The target was a ClpX-type ZB domain-containing protein from Actinomycetes.

Target sequence: MVTRHGKICSFCGEPGSKDLQLIGGLGAQVCVTCIDDFHAIVHDEEKRAEAKGTFPWETMSDAEVLATLPQIMASAEQNTAFAHEWVDLLRERNISWAEIGRTLGVSRQAAWERFARKGGDKSESA

Starting nanobody, numbered sequentially rather than by an antibody scheme: EVQLLESGGGEVQPGGSLRLSCAASGFIIRGSWMSWYRQAPGKQREWVSTIQNGDVKVYAESVKGRFTISRDNAKNTLYLQMSSLRAEDTAVYYCAKQHGGLIEGGLNYISWGQGTLVTVKP

This is the structural model for those sequences.
Amino acid sequence: MVTRHGKICSFCGEPGSKDLQLIGGLGAQVCVTCIDDFHAIVHDEEKRAEAKGTFPWETMSDAEVLATLPQIMASAEQNTAFAHEWVDLLRERNISWAEIGRTLGVSRQAAWERFARKGGDKSESA
Amino acid sequence: EVQLLESGGGEVQPGGSLRLSCAASGFIIRGSWMSWYRQAPGKQREWVSTIQNGDVKVYAESVKGRFTISRDNAKNTLYLQMSSLRAEDTAVYYCAKQHGGLIEGGLNYISWGQGTLVTVKP
Repeated sequence: MVTRHGKICSFCGEPGSKDLQLIGGLGAQVCVTCIDDFHAIVHDEEKRAEAKGTFPWETMSDAEVLATLPQIMASAEQNTAFAHEWVDLLRERNISWAEIGRTLGVSRQAAWERFARKGGDKSESA
Repeated sequence: EVQLLESGGGEVQPGGSLRLSCAASGFIIRGSWMSWYRQAPGKQREWVSTIQNGDVKVYAESVKGRFTISRDNAKNTLYLQMSSLRAEDTAVYYCAKQHGGLIEGGLNYISWGQGTLVTVKP
């Protein structure tokens, strides 16, 4: 699977652009259209009552469910990429691989092996 | 405030073509999962096609190869290009918007248009 450029909305899959702003947190992204939809549903008693107890996949065809899988995978990859960026920030602040490992409950070497190759930090030092 | 306004329906001979339009207002079509459905008299509403974000297009087997879903983000309009039309395609065609993407919390809400009639003469 090819890594995509840019970021996508974690809720609908749409790529961000100057015409569709994304807002991020903890690696997830949400677009302004999804924000507006969430707001409208949550704060309108009739819409909430109509929607309550139903899930999107209950009305999706098999073809639609299958076609969603690549978007789910892209969202997972996006979140993983943010974790690497966060670790890059920690390394820029001179936080050691040993401290990163301890914080994650893994060894220094495990932390280095997971993050150093992708974060641009080529040092094998602690 | 979400509004979906279908047009482009009409009568056509078998093998003919039509293009349906769905003018959207109250939201940005680009950030929405949009679908076409159809309902023949006396039958249940049937899914026809969906355009997902990133221009991923999905079709029911009965229309694959004959129908094309597309959108024009600048005009905020969804399209269904229908070709090689058959009598079995006769139905009222509806445009639909899925709200909030794939909300896991049990809040599935869909807005519907009023529909446009397509009649394929026998």

Every structure and every verdict on binding here is a computed prediction, not a measurement.

## Variant 1: Position 58

Per the model, V58T probably did not alter affinity for the target. In the binder's CDR2, V58 rested against target A63, and the similarly sized threonine kept that contact while also reaching target E64. The starting design remained the reference, the basis for substitution and comparison.

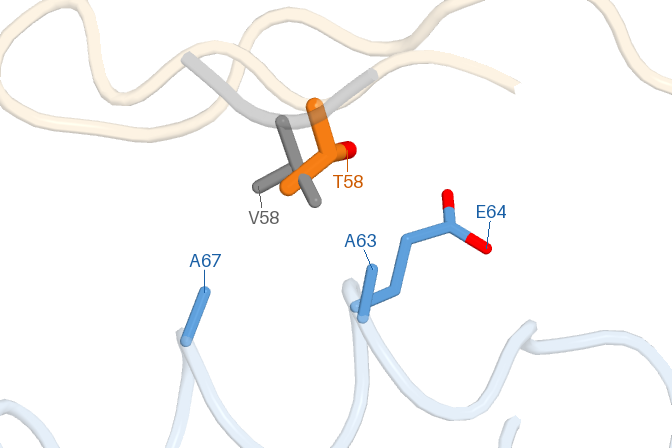
V58T beside target A63, E64 and A67, with the old side chain gray, the new one orange and target residues blue. Dashes in these pictures mark polar contacts in a single prediction; the text goes by what most predictions agree on, which may be fewer bonds.

## Variant 2: Positions 31, 106 and 109

The predicted result of G31E/G106F/Y109E was a large setback. G31 in CDR1 had grazed target E14. In CDR3, G106 had shared a backbone hydrogen bond with target G53, and Y109 had lain against target I41, K47 and E50. The variant could not be placed reliably, so repulsion between glutamates and crowding by phenylalanine were only possible explanations.

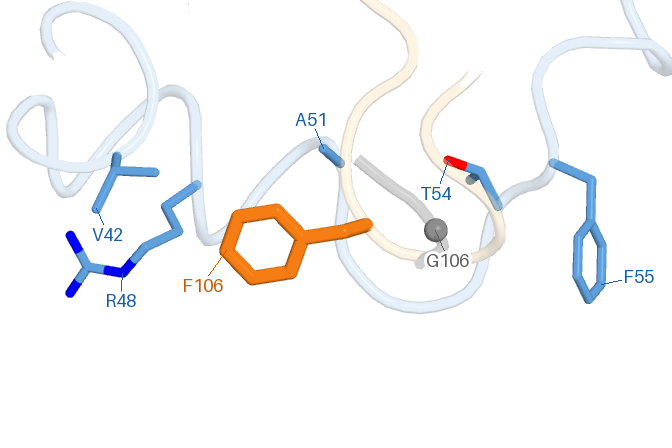
G106F with target V42, R48, A51, T54 and F55.

## Variant 3: Positions 53, 99 and 106

The bottom line on N53K/H99R/G106L was poorer predicted binding. N53 in CDR2 had fitted against the target's C12–E14 loop, while in CDR3, H99 had met target D37 and G106 the target backbone. Each replacement was longer and may have crowded its site, but the modelled complex was too uncertain to tell.

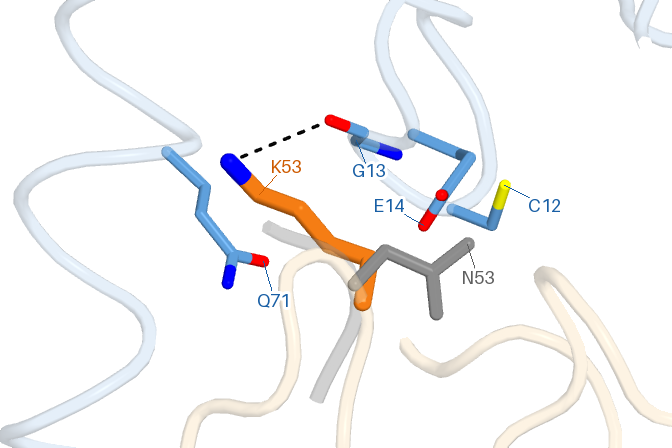
N53K with target C12, G13, E14 and Q71.

## Variant 4: Positions 56 and 100

The binder with V56I/G100Y was expected to bind less avidly than the reference. V56 in CDR2 had only brushed target A67 and Q71, whereas the backbone of G100 in CDR3 had hydrogen-bonded to target D37. No dependable pose emerged, though a tyrosine ring might be hard to accommodate so near the target helix.

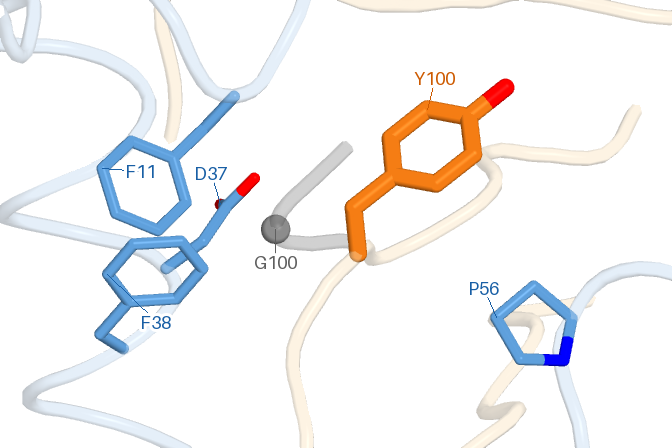
G100Y with target F11, D37, F38 and P56.

## Variant 5: Positions 30 and 103

Judged against the reference, the R30N/I103W variant's modelled hold was neither firmer nor looser. In CDR1, R30 gave up a salt bridge to target E14 and a hydrogen bond to target S17, leaving asparagine just touching target L20. In CDR3, tryptophan met target F38 as isoleucine had. Either the arginine's bonds mattered little or the tryptophan compensated.

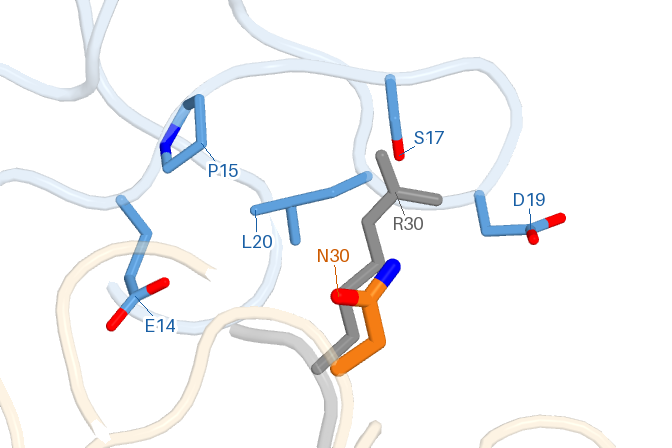
R30N with target E14, S17, D19 and L20.

## Variant 6: Positions 31, 100 and 102

According to the model, G31P/G100A/L102I probably left affinity unchanged. Proline settled against target E14 and T33, and alanine kept the backbone bond to target D37 while reaching F38. In CDR3, isoleucine lost L102's backbone bond to target F11 and its close fit with P56 and M60. Gains and losses may have cancelled.

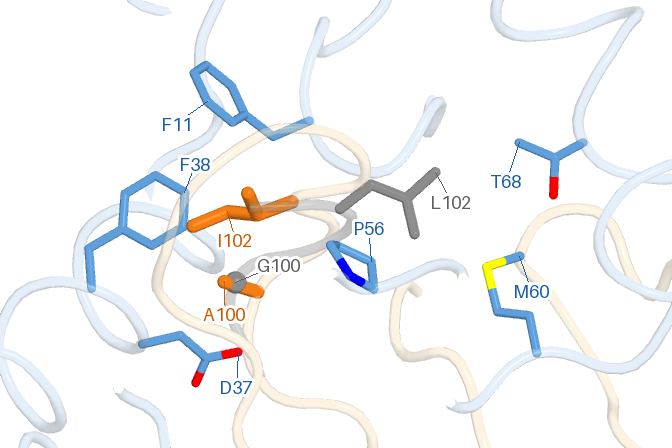
L102I and G100A with target F11, D37, F38, P56 and M60.

## Variant 7: Positions 53 and 108

In summary, N53D/N108E was a severe predicted setback. Binder N53 had hydrogen-bonded to target E14, and N108 in CDR3 had lain along the target's T54–P56 loop. An aspartate beside E14 could turn attraction into repulsion, but without a trustworthy structure neither substitution could be singled out.

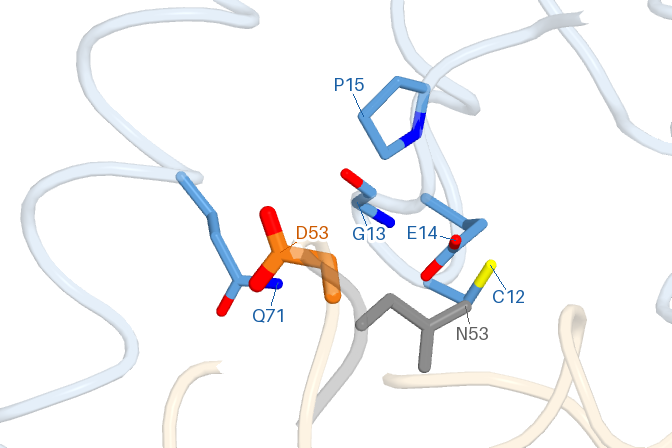
N53D with target C12, G13, E14, P15 and Q71.

## Variant 8: Positions 97 and 103

On balance, K97H/I103N left predicted binding unaffected. In CDR3, histidine lost K97's salt bridge to target D37, while asparagine touched target F11 as well as F38. Binder R30 lost its contacts, but binder Q52, L107 and I110 gained new ones with target E64, V42 and T59, respectively, perhaps making up the difference.

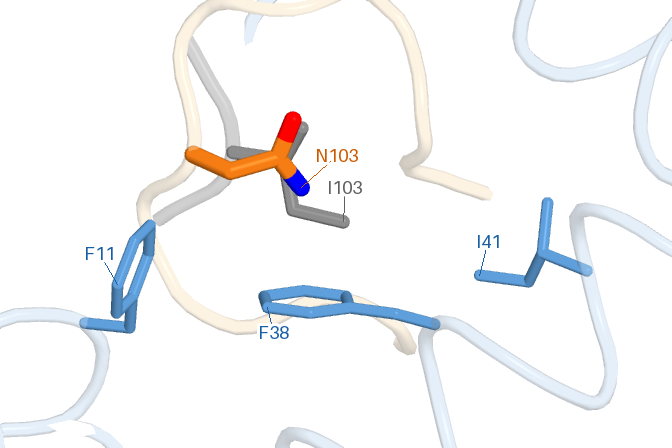
I103N with target F11, F38 and I41.

## Variant 9: Positions 98, 99 and 102

The binder with Q98D/H99S/L102G was predicted to bind far less avidly than the reference. In CDR3, Q98 had skimmed target D37, H99 had pressed against it, and L102 had covered target P56 and M60. The new arrangement was uncertain, but removing packing surface while placing an acid near D37 offered a plausible cause.

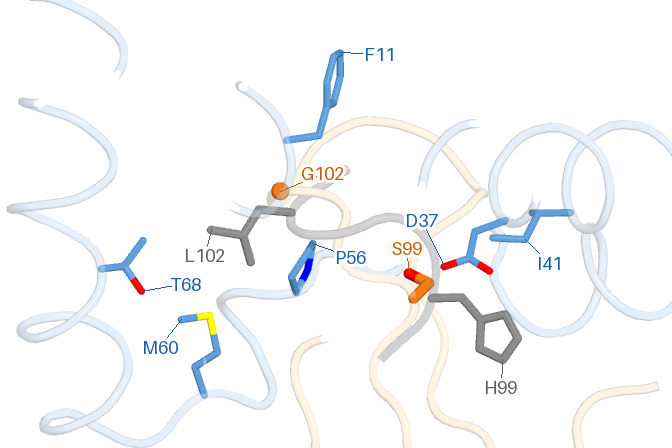
L102G and H99S laid onto the reference pose, with target F11, D37, I41, P56 and M60.

## Variant 10: Positions 58 and 100

Against the reference, the V58L/G100E variant's computed hold was much looser. Binder V58 had contacted target A63, and the G100 backbone had bonded to target D37. Glutamate would bring both bulk and negative charge toward that aspartate, although the model gave no reliable geometry to confirm this.

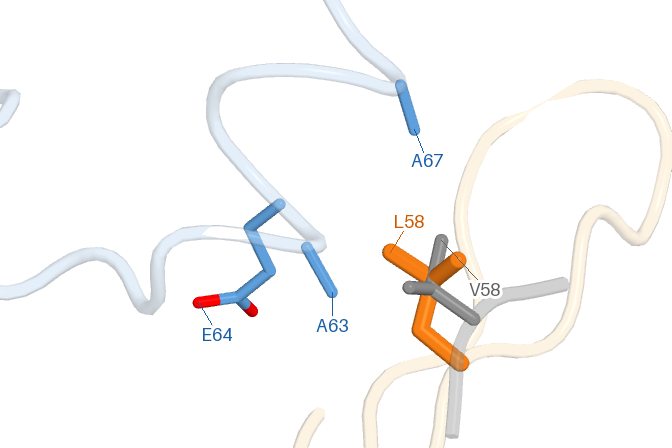
V58L with target A63, E64 and A67.

## Variant 11: Position 53

Per the model, N53G probably boosted affinity, and this variant became the reference. The asparagine side chain had lain on the target's C12–E14 loop and hydrogen-bonded to E14. Glycine instead formed a backbone-to-backbone bond with target C12 and kept the backbone bond to target Q71, while binder W33 also gained contact with C12.

Removing the side chain apparently let the backbones fit together more closely. The gain came even though binder R30 and R71 lost their salt bridges to target E14 and the acidic binder D55 now lay near it.

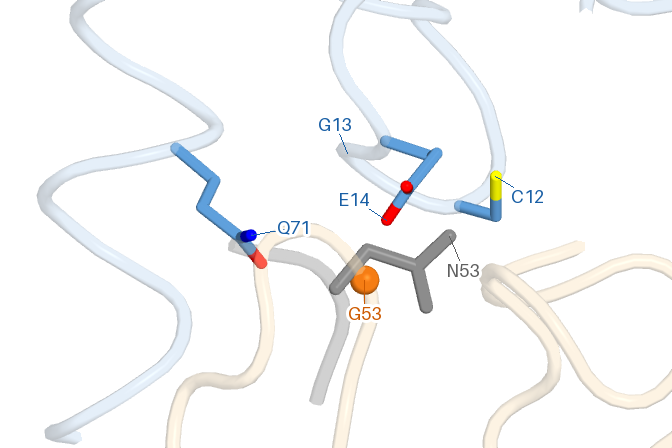
N53G with target C12, G13, E14 and Q71.

## Variant 12: Positions 30 and 33

The predicted result of R30D/W33Q was a setback. In CDR1, W33 had spanned target C12, M60 and T68 and hydrogen-bonded to the C12 backbone, whereas glutamine scarcely reached target E64. Aspartate gained a backbone bond to target T33 but put like charge beside target E14. Both the lost ring and the repulsion may have contributed.

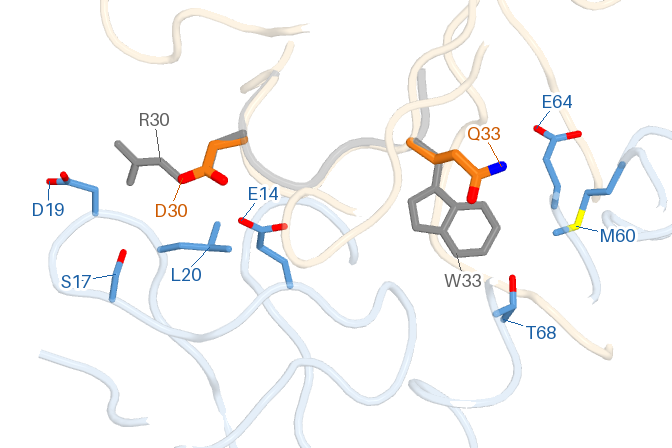
R30D and W33Q with target E14, M60, E64 and T68.

## Variant 13: Position 54

The bottom line on G54S was far poorer predicted binding. The backbone of G54 in CDR2 had hydrogen-bonded to target E14, and with serine no convincing complex was found. So large an effect from so small a substitution suggested that the site lacked room for a side chain or needed a backbone conformation favored by glycine.

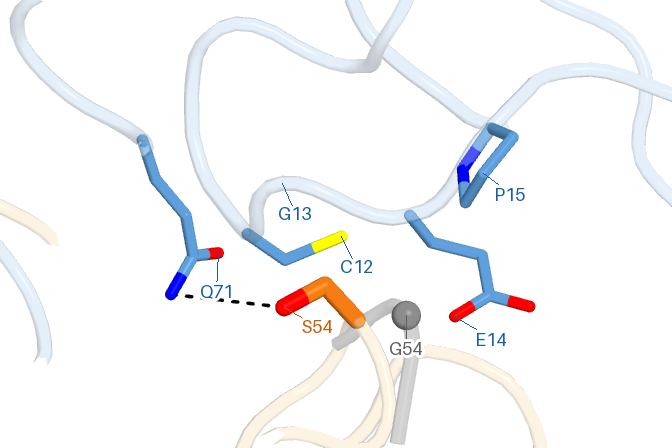
G54S with target C12, G13, E14, P15 and Q71.

## Variant 14: Position 50

The binder with T50S was expected to bind less avidly than the reference. Serine kept this CDR2 residue's hydrogen bond and packing with target E64, so the local contacts did not explain the loss. Binder W33, however, traded its contacts with target C12 and T68 for E64. Threonine's methyl group may have helped position the tryptophan.

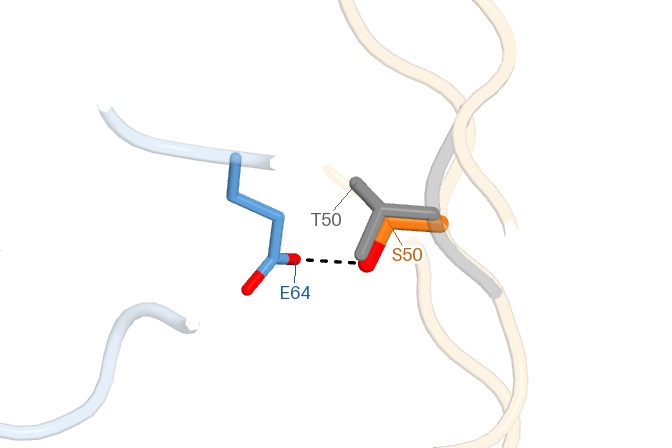
T50S with target E64.

## Variant 15: Positions 28, 30 and 98

Judged against the reference, the I28A/R30L/Q98R variant's modelled hold was firmer, and all three substitutions were carried forward. Where binder R30 had touched only target E14, leucine also reached D19 and L20 and made a backbone bond to T33. Binder Q98 had merely grazed target P56 and T59, but the longer arginine hydrogen-bonded to T59's side chain and backbone.

Framework R71 also regained its salt bridge to target E14, while CDR1 position 28 stayed marginal beside target T33. Nonpolar packing at 30 and hydrogen bonding at 98 were both plausible contributors, though neither was tested alone.

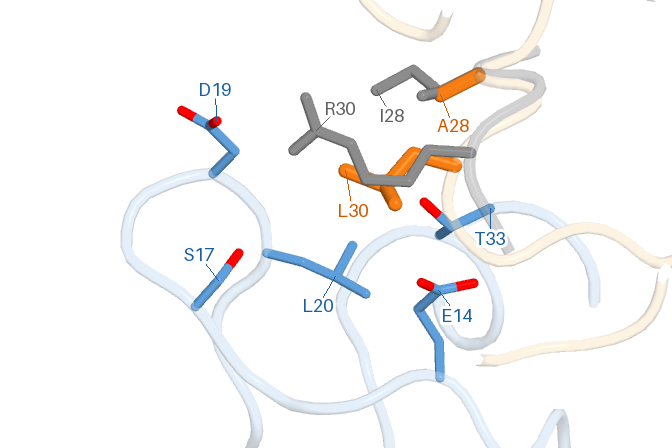
R30L and I28A with target E14, D19, L20 and T33.

## Variant 16: Positions 52 and 103

According to the model, Q52M/I103G probably raised affinity, making this variant the reference. In CDR2, glutamine's hydrogen bond to target Q71 gave way to methionine lying along target E64, A67 and T68, a helical face that may suit a flexible, nonpolar chain. Binder position 103 touched target P56 only lightly before and after. Elsewhere, binder V58 gained contact with target E64 and binder N108 bonded to target T54, while binder L102 left P56. The effects of the two substitutions could not be separated.

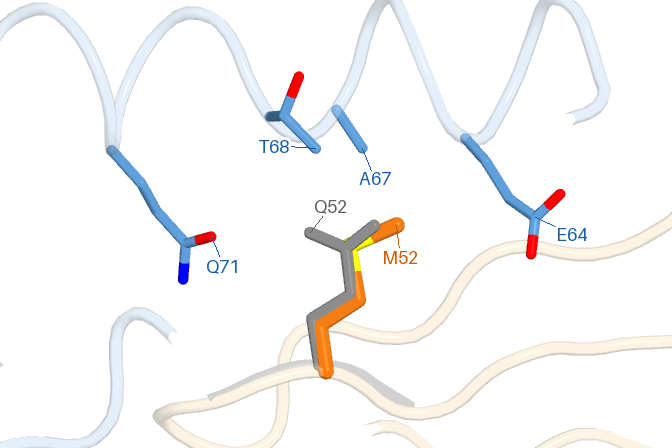
Q52M with target E64, A67, T68 and Q71.

## Variant 17: Position 102

In summary, L102V was predicted to be a neutral change, and it was not kept. Valine rested on target M60 just as leucine had, suggesting that a smaller aliphatic side chain sufficed for this nonpolar contact.

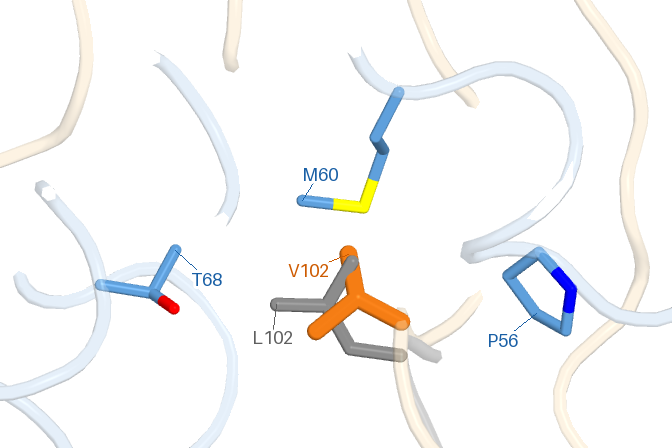
L102V with target P56, M60 and T68.

## Variant 18: Positions 54, 100 and 109

The verdict on G54E/G100E/Y109H was much poorer predicted binding. The glutamates touched target P15 and F38, but the glycines' backbone bonds to target E14 and D37 were gone. Histidine preserved tyrosine's contact with target K47, while binder R98, L107 and N108 lost interactions. The result fitted the earlier sensitivity of position 54, though the other substitutions may have added to the loss.

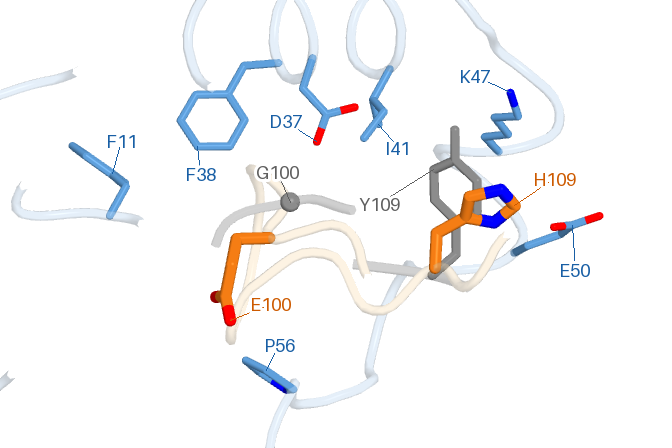
G100E and Y109H with target D37, F38, I41, K47 and E50.

## The resulting design

Variant 16 ranked highest, with predicted binding far better than that of the start. It carried I28A/R30L/Q52M/N53G/Q98R/I103G, and its interface was modelled with confidence.

Final sequence: EVQLLESGGGEVQPGGSLRLSCAASGFAILGSWMSWYRQAPGKQREWVSTIMGGDVKVYAESVKGRFTISRDNAKNTLYLQMSSLRAEDTAVYYCAKRHGGLGEGGLNYISWGQGTLVTVKP

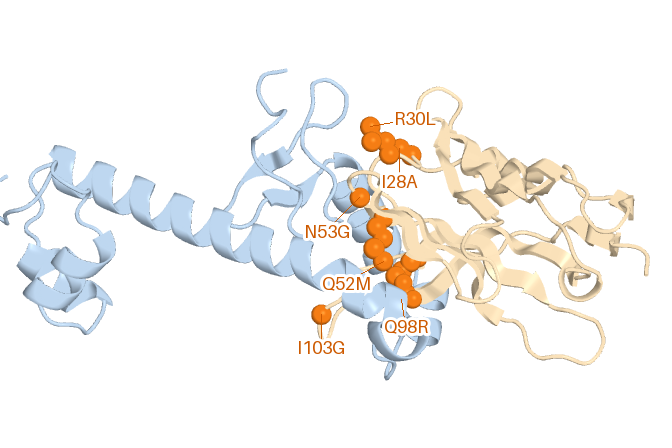
The whole final complex, with the target pale blue, the binder pale orange and side chains that differ from the start as orange spheres.

## What the predictions favored

The clearest preference was for glycine at binder positions 53 and 54, whose backbones bonded to the target's C12–E14 loop. Threonine was preferred to serine at 50, facing target E64 alongside framework W47. Combined substitutions further supported tryptophan at 33 across target C12, M60 and T68, nonpolar side chains at 30 and 52, and a long hydrogen-bond donor at 98 reaching target T59.

In CDR3, the predictions were consistent with a small residue at 100 beside target D37 and an aliphatic one at 102 against target M60. Position 103 accepted varied side chains, and individual salt bridges could be lost without a net penalty.

The predictions argued against any side chain at 54 and, less directly, against bulk at 100 or 106 and stripping the side chain from 102. Every variant that added an acidic residue near target E14 or D37 ranked lower, although each carried other changes too. Overall, the models favored a close backbone fit at these acidic sites, with nonpolar packing around them.